Antibody substitutions against a bacterial DUF5678 protein

The target was a bacterial DUF5678 domain-containing protein, possibly a single domain of it. Its site combined a glutamate-rich helix, strands bearing both charged and hydrophobic side chains, and neighboring loops.

Target sequence: MAVGDFMTKEEIYAEFESEWIVLKDPVVENYEVKGGILVSHGKDRDAVYAKMSEIPIPRSIATMYTGKIPKGTAVVI

Starting antibody Fv: VH: QVQLVQSGAEVKKPGASVKVSCKASGYNFTKHTIHWVRQAPGQRPEWMGWISPIRGRTKYSQKFQDRVNLTRDTSASTVFMELINLRFEDTAIYYCIRGPNYDPWGQGTLVTVSS VL: EIVLTQSPLSLPVTLGQPASISCRSSQDLSYFGGSEMFNWFQQRPGQSPRRLIYKVSNRDSGVPDRFSGSGSGTDFTLRISRVEAEDIGVYYCMQNVRSPPTFGQGTRLEIK

This is the structural model for those sequences.
Amino acid sequence: MAVGDFMTKEEIYAEFESEWIVLKDPVVENYEVKGGILVSHGKDRDAVYAKMSEIPIPRSIATMYTGKIPKGTAVVI
Amino acid sequence: QVQLVQSGAEVKKPGASVKVSCKASGYNFTKHTIHWVRQAPGQRPEWMGWISPIRGRTKYSQKFQDRVNLTRDTSASTVFMELINLRFEDTAIYYCIRGPNYDPWGQGTLVTVSS
Amino acid sequence: EIVLTQSPLSLPVTLGQPASISCRSSQDLSYFGGSEMFNWFQQRPGQSPRRLIYKVSNRDSGVPDRFSGSGSGTDFTLRISRVEAEDIGVYYCMQNVRSPPTFGQGTRLEIK
């Protein structure tokens, strides 16, 4: 699996353990991301999210985290 | 409408294999996984694995990984579940299900293993 | 793997009365990055399971508003405010937060 490939949510969770994910052109159902084209991934959220600015406008973006986030942790969009 | 239609019921002997088909319609087949879950009499539903149609990638339950094989025919929008070396305890209804949100489920395929 | 334990396993109810089904997870399920996949399914006699509730508390399309889901962490509940005859069947909780996906034992709802 490489950057630029379409990946389903299950593939993303199977391939990347406790990583931040940026997708473009996501497939969304009931306000849930089901997959998308992989733009960036990694353990450093800021580095992964920095790649969002490289996506051409108009753009559709989704982010994911494949690890467990403890309850009470603030997650800001 | 989104629909998953499975092949018909099967009766098998111990040691045989079974291959159940699941034809998808009403959505982009390559953009969603198909999961397989079985439900034996008196038992909770049990996940067996999933297949991603675009590249045929699979993930299997540890319990089934040596006996289950998931494949697909993208041109027919169809996935297949093969279970080998059947045992009496494999008697169950087998469902294909569109992932990741488990909606919809196929109608189920009863596989009966008897001597 | 995550074990889900439902109670009760058999639930006889009178038509028009409320019903409540509990599901306990062996592990704490978080709401972000993984907890979004806690669901309730209804299986009417002779039919495939149907999704009722997704992401703990959201009703699926076409599900009557007498069904509600709630919970967090390890404790989750499905409530039916007024049971109707069409509600007879088996109800399952399910998580797809962590692989492998797992189900509860089922709760059989019957009219007494």
């Amino acid at each position: 699996m490489a950057v630029g490939d379409f990946m389903t949510k299950e593939e993303i969770y199977a391939e990347f353990e406790s990583e931040w994910i940026v997708l473009k052109d996501p497939v969304v159902e009931n306000y849930e991301v089901k997959g998308g084209i992989l733009v960036s991934h990694g353990k450093d959220r800021d580095a992964v999210y920095a790649k969002m600015s490289e996506i051409p406008i108009p753009r559709s973006i989704a982010t994911m985290y494949t690890g467990k986030i403890p309850k009470g942790t603030a997650v800001v969009i | 409408q989104v629909q998953l239609v499975q092949s018909g019921a099967e009766v098998k002997k111990p040691g045989a294999s079974v291959k159940v088909s699941c034809k998808a319609s009403g959505y982009n087949f390559t953009k969603h996984t198909i999961h397989w879950v079985r439900q034996a009499p008196g038992q909770r539903p049990e996940w067996m694995g999933w297949i991603s149609p675009i590249r045929g990638r699979t993930k299997y339950s540890q319990k089934f990984q040596d006996r289950v094989n998931l494949t697909r025919d993208t041109s027919a929008s169809t996935v297949f579940m093969e279970l080998i070396n059947l045992r009496f305890e494999d008697t169950a209804i087998y469902y294909c299900i569109r992932g990741p949100n488990y909606d919809p489920w196929g109608q189920g395929t009863l596989v009966t293993v008897s001597s | 793997e995550i074990v889900l334990t439902q109670s009760p396993l058999s639930l006889p109810v009178t038509l028009g009365q409320p019903a409540s089904i509990s599901c306990r997870s062996s592990q704490d399920l978080s709401y972000f990055g993984g907890s979004e996949m806690f669901n309730w399914f209804q299986q009417r006699p002779g039919q495939s399971p149907r999704r009722l509730i997704y992401k703990v508390s959201n009703r699926d399309s076409g599900v009557p508003d007498r069904f509600s889901g709630s919970g967090s962490g390890t404790d989750f509940t499905l409530r039916i405010s007024r049971v109707e005859a069409e509600d007879i069947g088996v109800y399952y909780c399910m998580q797809n937060v962590r692989s492998p996906p797992t189900f509860g034992q089922g709760t059989r709802l019957e009219i007494k």

All structures and effects on binding described here came from computational prediction, with no laboratory measurement. Binder residues carry H: or L: for the heavy or light chain, and target residues have no prefix. Numbering runs sequentially along each chain. Each mutant was compared with the parent, the best design up to that point.

The first mutant was H:K59M + L:G33L. H:K59 in CDR-H2 only grazed A14, and L:G33 in CDR-L1 had no lasting contact. If these substitutions were made, binding would probably be compromised. No reliable pose emerged, and the sparse original contacts did not explain the loss.

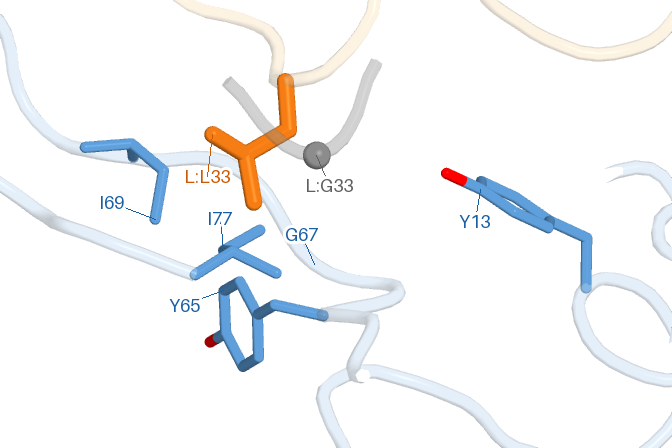
L:G33L is shown with Y13, G67 and I69, with the old side chain gray, the new one orange and target residues blue. In every panel, a dashed line is a polar contact in that particular model; the text follows the consensus of the predictions, so the two can differ.

L:Y31D + L:F32Y changed two CDR-L1 neighbors: L:Y31 had brushed K71, and L:F32 had rested on I69. In short, much better binding was predicted. L:D31 formed a backbone-to-backbone hydrogen bond with I69, L:Y32 lay against K68, and H:T33 gained a hydrogen bond to T8. An aspartate plausibly suited this lysine-bearing target loop, although neither substitution was tested alone. This mutant became the parent.

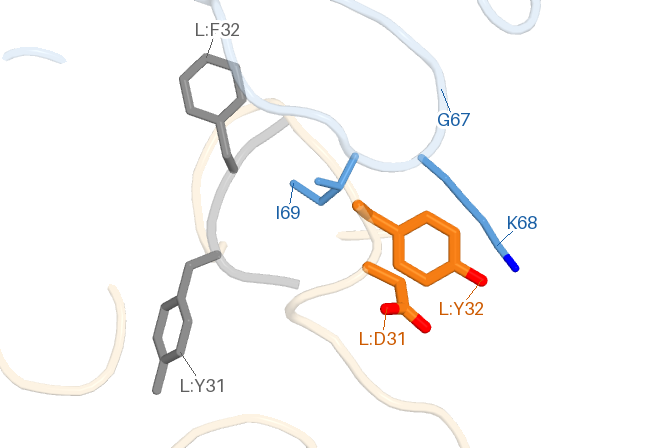
L:Y31D and L:F32Y are shown with G67, K68 and I69, with the earlier binder overlaid on the new pose.

In H:W50L + H:R98G + L:S35Y, the original tryptophan had covered E10, E11 and A14. H:R98 in CDR-H3 had formed a salt bridge with E29 while lying near the like-charged K34, and L:S35 had no regular partner. The predicted verdict was a large loss. The complex could not be modelled with confidence, perhaps because a broad aromatic surface and a charge pair disappeared together.

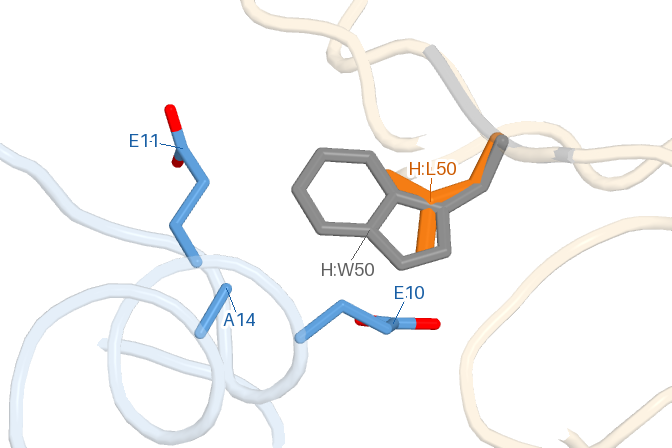
H:W50L is overlaid on the parent's pose beside E10, E11 and A14.

H:I54M + H:P100Q replaced a CDR-H2 isoleucine touching F6 and a CDR-H3 proline touching K9 and K34. Predicted affinity decreased relative to the parent. H:M54 still met F6, while H:Q100 contacted E10 and K34 and hydrogen-bonded to E10 through its backbone. However, the H:T33 bond to T8 and the H:W50 contact with A14 were lost, suggesting that the surrounding fit had been disturbed.

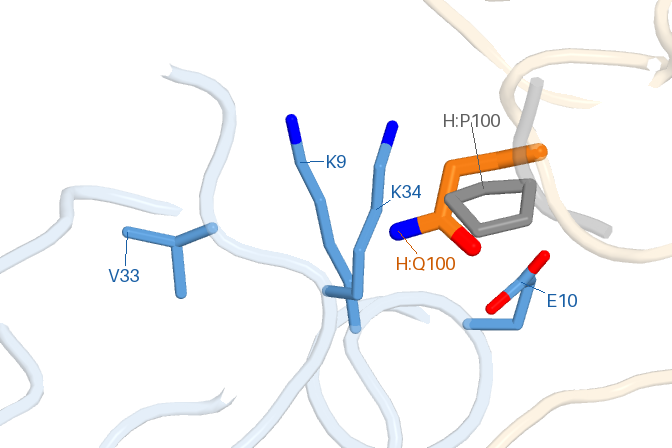
H:P100Q is shown with K9, E10 and K34.

Next came H:R57I + L:D31R. H:R57 in CDR-H2 had touched M1 and paired with E15, and L:D31 had bonded to the I69 backbone. With these substitutions, binding would probably be severely compromised. No dependable pose was found. Isoleucine could not preserve the salt bridge, and the new arginine may have been repelled by K68 and K71.

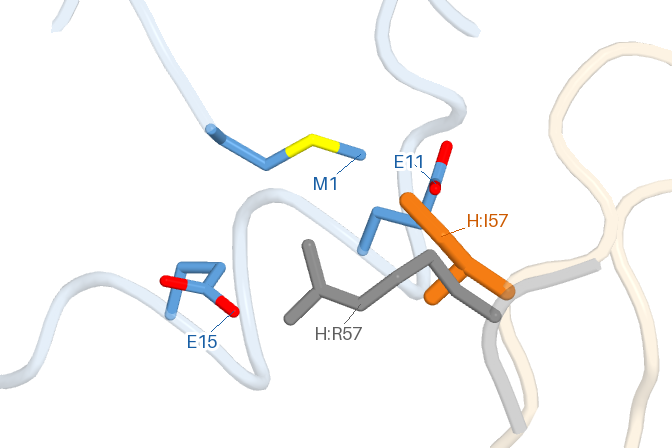
H:R57I is overlaid on the parent's pose with M1, E11 and E15.

H:S52N + H:P100F + L:S30L altered a CDR-H2 serine hydrogen-bonded to E11, the proline against K9 and K34, and a light-chain serine with no stable contact. Put briefly, binding was expected to be much worse. The antibody's placement became uncertain, possibly because the larger heavy-chain residues crowded the target helix.

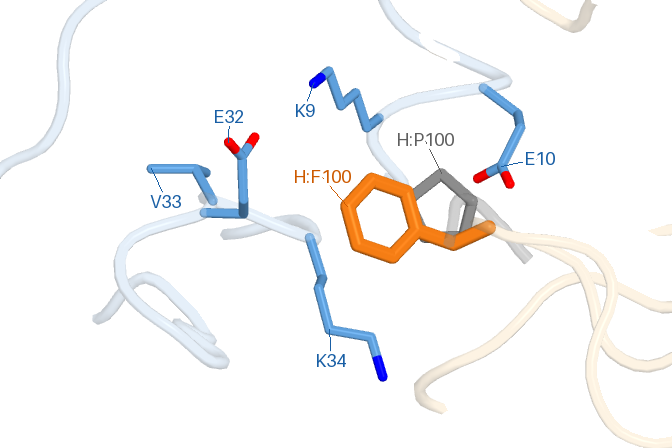
H:P100F is shown with K9, E10, E32 and K34.

H:W50F + H:P100E exchanged the tryptophan over E10, E11 and A14 and the proline beside K9 and K34. The computed verdict was a heavy loss, with no trustworthy pose. Phenylalanine offered less surface than tryptophan, and glutamate, though complementary to the lysines, may have come too close to E10.

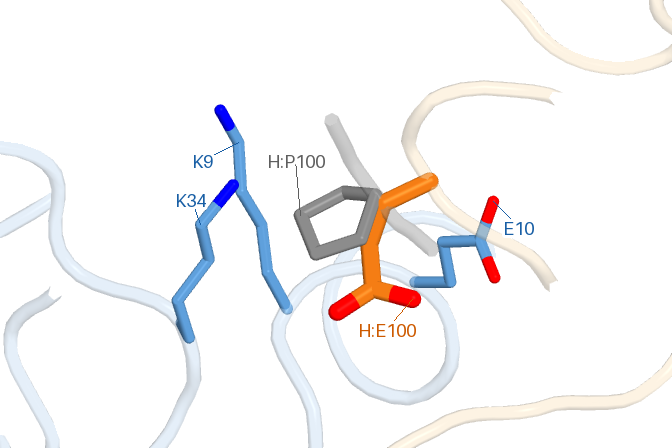
H:P100E is shown with K9, E10 and K34.

H:S52Y + H:R98E changed the serine bonded to E11 and the arginine paired with E29. Modelled affinity fell far below the parent's. The new contacts could not be established, but tyrosine probably needed more room than was available, and the charge reversal would have set an acid against E29.

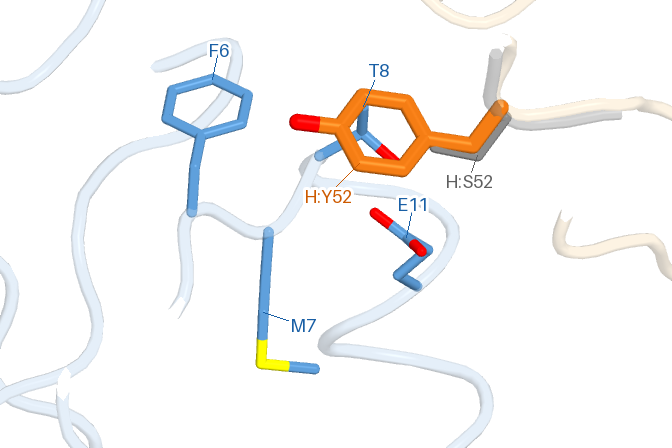
H:S52Y is overlaid on the parent's pose near F6, T8 and E11.

In H:R57A + L:M37K, the arginine had engaged M1 and E15, while the CDR-L1 methionine had lightly touched K9 and E32. Were this pair introduced, binding would probably suffer greatly. No convincing complex resulted. Losing the E15 salt bridge was one plausible cause, and placing a lysine near K9 was another.

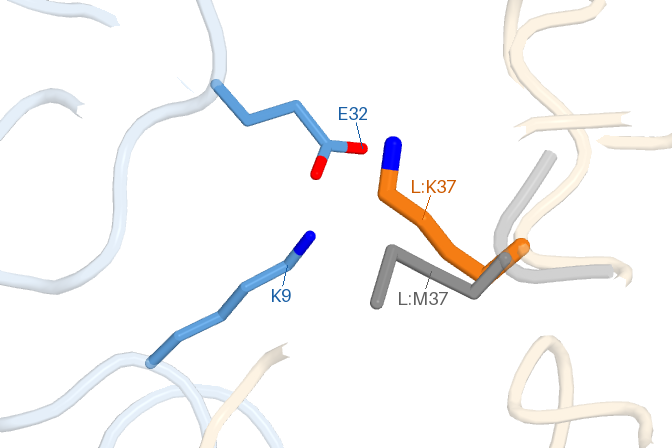
L:M37K is overlaid on the parent's pose with K9 and E32.

H:T33S + H:S52A + H:N101D involved all three heavy-chain CDRs. H:T33 had hydrogen-bonded to T8 and E10, H:S52 had bonded to E11, and H:N101 had leaned on K34. The upshot was better predicted binding. H:S33 kept its bonds, H:A52 touched E11 without a hydrogen bond, and H:D101 made a salt bridge with K34 despite the nearby E29. That charge pair may have driven the gain, though it was not isolated. All three substitutions were carried forward.

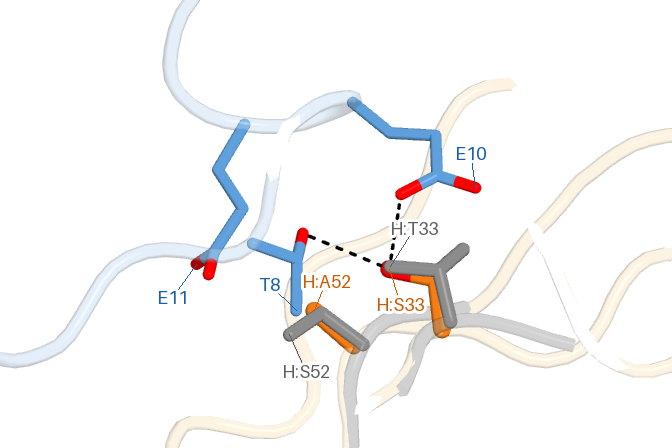
H:T33S and H:S52A are shown with T8, E10 and E11.

H:H32S + L:S30E replaced a CDR-H1 histidine lying against K34 and a CDR-L1 serine without a consistent partner. The verdict was a predicted gain. H:S32 only skimmed T8, L:E30 made no lasting contact, and L:M37 now settled against E32. These contacts did not clearly explain the result, although added negative charge in CDR-L1 may have complemented K68 and K71 at a distance. This mutant became the parent.

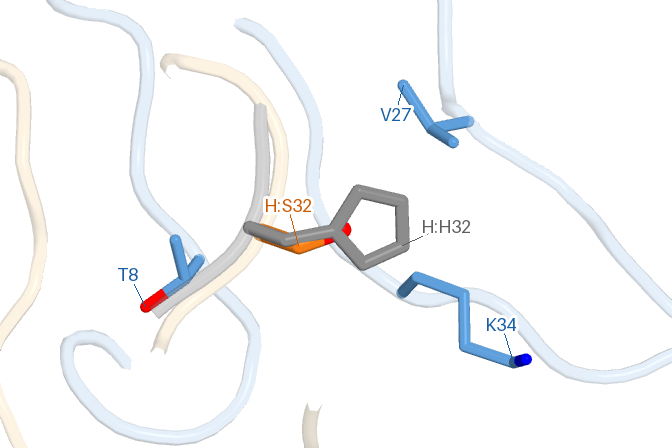
H:H32S is shown with T8, V27 and K34.

H:R55K + H:P100D followed. H:R55 in CDR-H2 had touched M1 and D5, hydrogen-bonded to the F6 backbone and paired with E11, while H:P100 had met K9 and K34. Expected affinity decreased relative to the parent. H:K55 made only a salt bridge with D5. H:D100 paired with K9 and K34 and made a backbone hydrogen bond to E10, but also brought its charge near that glutamate. The new salt bridges apparently could not offset this repulsion and the lost arginine network.

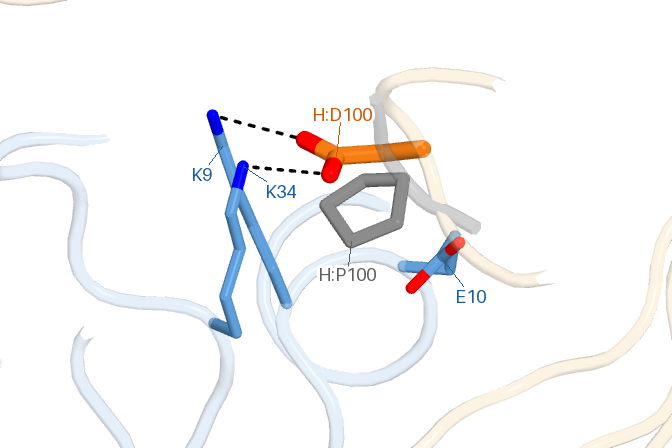
H:P100D is shown with K9, E10 and K34.

H:R57Q + H:R98I + H:P100S changed the arginines paired with E15 and E29, along with the proline against K9 and K34. If all three were made, binding would probably be far weaker. H:Q57 rested on E11, H:I98 had no persistent contact, and H:S100 scarcely reached E10 and K34. H:R55 picked up E15 but let go of M1 and the F6 backbone, and L:M37 left E32. Removing two positive charges facing acidic residues was a likely cause.

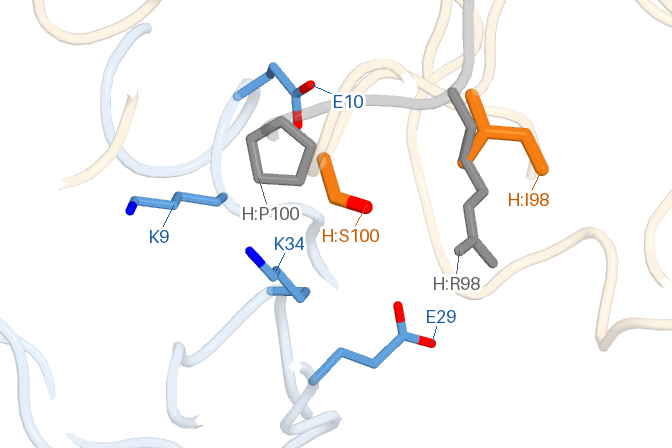
H:P100S and H:R98I are shown with K9, E10, E29 and K34.

H:R55Y + H:R57Y exchanged both CDR-H2 arginines, which had shared M1 and paired with E11 and E15, respectively. In brief, much worse binding was expected. The antibody adopted a different pose, with both tyrosines on F6 and H:Y57 also on V27. Neutral rings presumably could not hold the acidic helix as the arginines had.

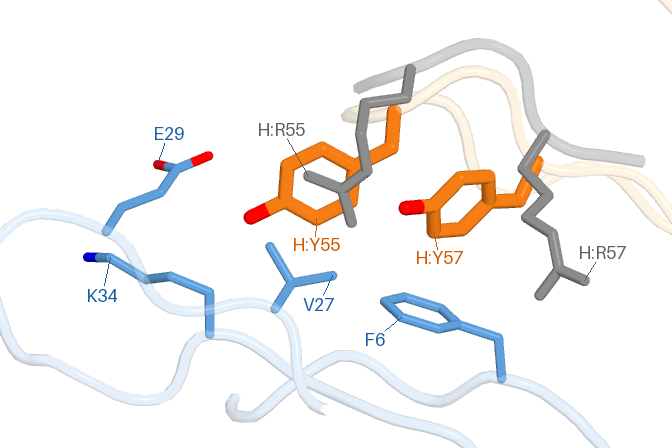
H:R55Y and H:R57Y are shown with F6 and V27, with the parent overlaid on the new pose.

In H:S33T + L:S35A, the heavy-chain serine had bonded to T8 and E10, and the light-chain serine had no regular contact. The predicted verdict was roughly neutral, and the parent was retained. H:T33 touched both residues but bonded only to E10. Contacts from H:K31 to V27, H:W50 to A14 and H:P100 to K9 also lapsed, apparently at little cost. Either small hydroxyl side chain seemed adequate here.

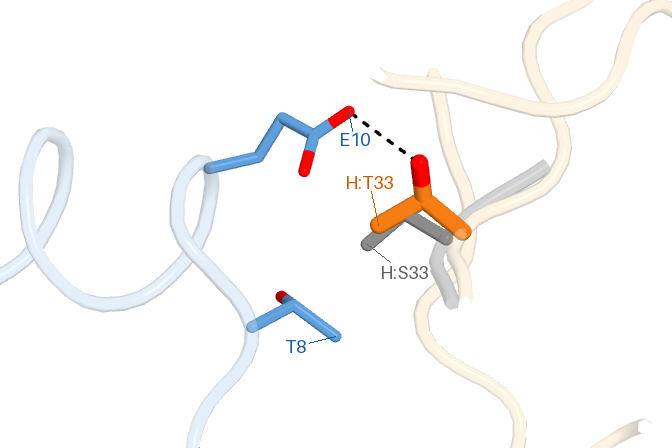
H:S33T is shown with T8 and E10.

H:R55N + L:R98K altered an arginine on each chain. H:R55 had engaged M1, D5, F6 and E11, while L:R98 in CDR-L3 had lain against Y13 and hydrogen-bonded to the backbones of T66 and G67. Computed affinity dropped sharply relative to the parent. The pose changed, leaving H:N55 in faint contact with F6 and V27, and L:K98 with A2 and V3. Probably neither replacement could match arginine's combination of reach and multiple hydrogen-bond donors.

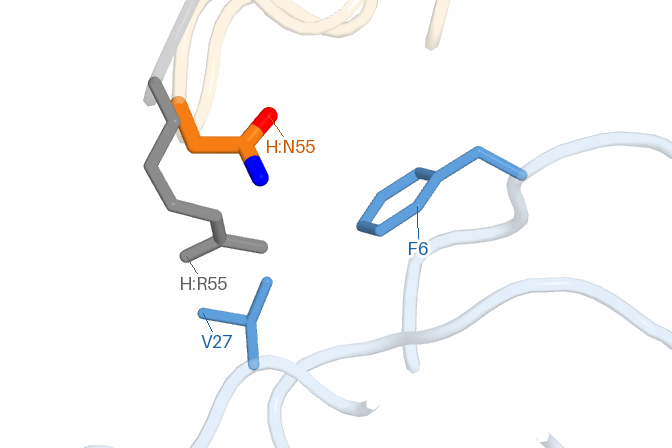
H:R55N is shown with F6 and V27, with the parent overlaid on the new pose.

H:S33I + H:G99R + L:Y54I replaced the serine bonded to T8 and E10, a CDR-H3 glycine grazing E10, and a framework tyrosine hydrogen-bonded to N30. With these changes, binding would probably be badly compromised. The pose was unresolved. Both isoleucines removed bonding hydroxyls, and arginine may not have fitted in the glycine's space.

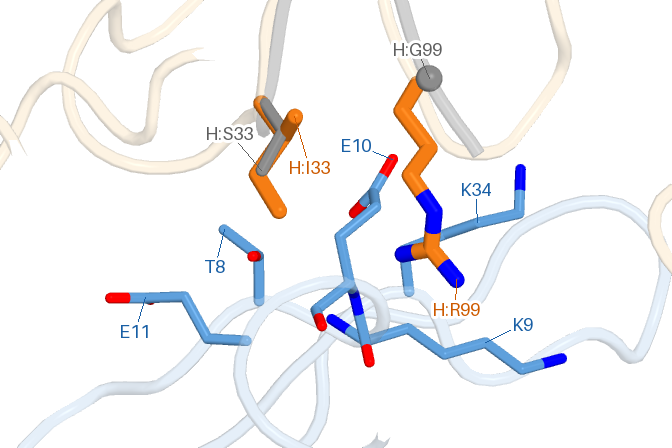
H:S33I and H:G99R are overlaid on the parent's pose near T8, E10 and K34.

H:P100R + L:D31Y changed the proline against K9 and K34 and an aspartate that, in this parent, touched K68, bonded to the I69 backbone and paired with K71. The short version was far worse predicted binding. No reliable arrangement emerged. Arginine may have been repelled by K9 and K34, and tyrosine could not maintain the K71 salt bridge.

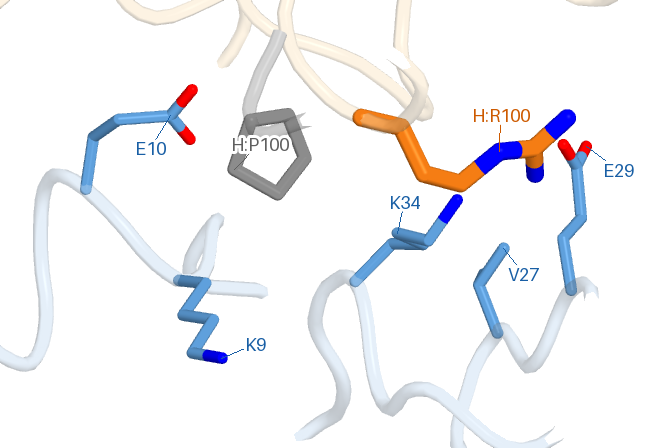
H:P100R is overlaid on the parent's pose with K9, E10, E29 and K34.

The best design overall carried H:H32S + H:T33S + H:S52A + H:N101D + L:S30E + L:Y31D + L:F32Y. It was predicted to bind far better than the starting antibody, with a confidently modelled interface.

Final sequence: VH: QVQLVQSGAEVKKPGASVKVSCKASGYNFTKSSIHWVRQAPGQRPEWMGWIAPIRGRTKYSQKFQDRVNLTRDTSASTVFMELINLRFEDTAIYYCIRGPDYDPWGQGTLVTVSS VL: EIVLTQSPLSLPVTLGQPASISCRSSQDLEDYGGSEMFNWFQQRPGQSPRRLIYKVSNRDSGVPDRFSGSGSGTDFTLRISRVEAEDIGVYYCMQNVRSPPTFGQGTRLEIK

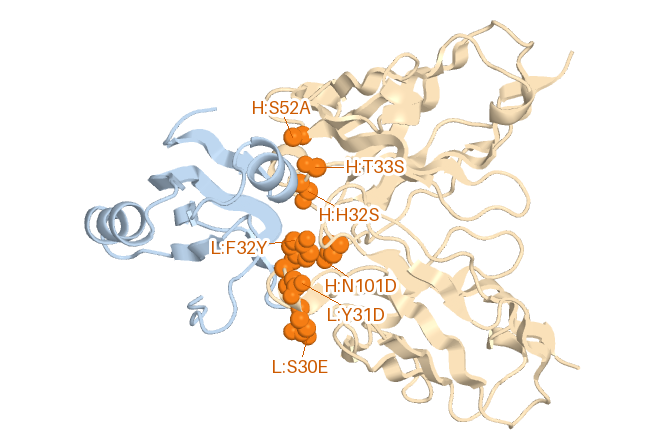
The final complex is shown with the target pale blue, the binder pale orange and the substituted side chains as orange spheres.

The predictions favored matching charge patch by patch. Arginines at H:55, H:57 and H:98 met E11, E15 and E29, while aspartates at H:101 and L:31 met K34 and K71. Against the helix, they favored tryptophan at H:50, serine or threonine at H:33, a small residue at H:52 and proline at H:100, with H:H35 also bonding to E10. On the light chain, L:Y32 against K68, L:Y54 against N30 and L:R98 along the T66 and G67 backbone extended the interface to the target's loops.

The predictions disfavored mutants that removed the interface arginines, shrank H:W50, enlarged H:52 or H:99, or gave up L:D31. Every mutant replacing H:P100 also fared worse, even one that added salt bridges. Because substitutions always came in groups, each preference at a single position remained an inference.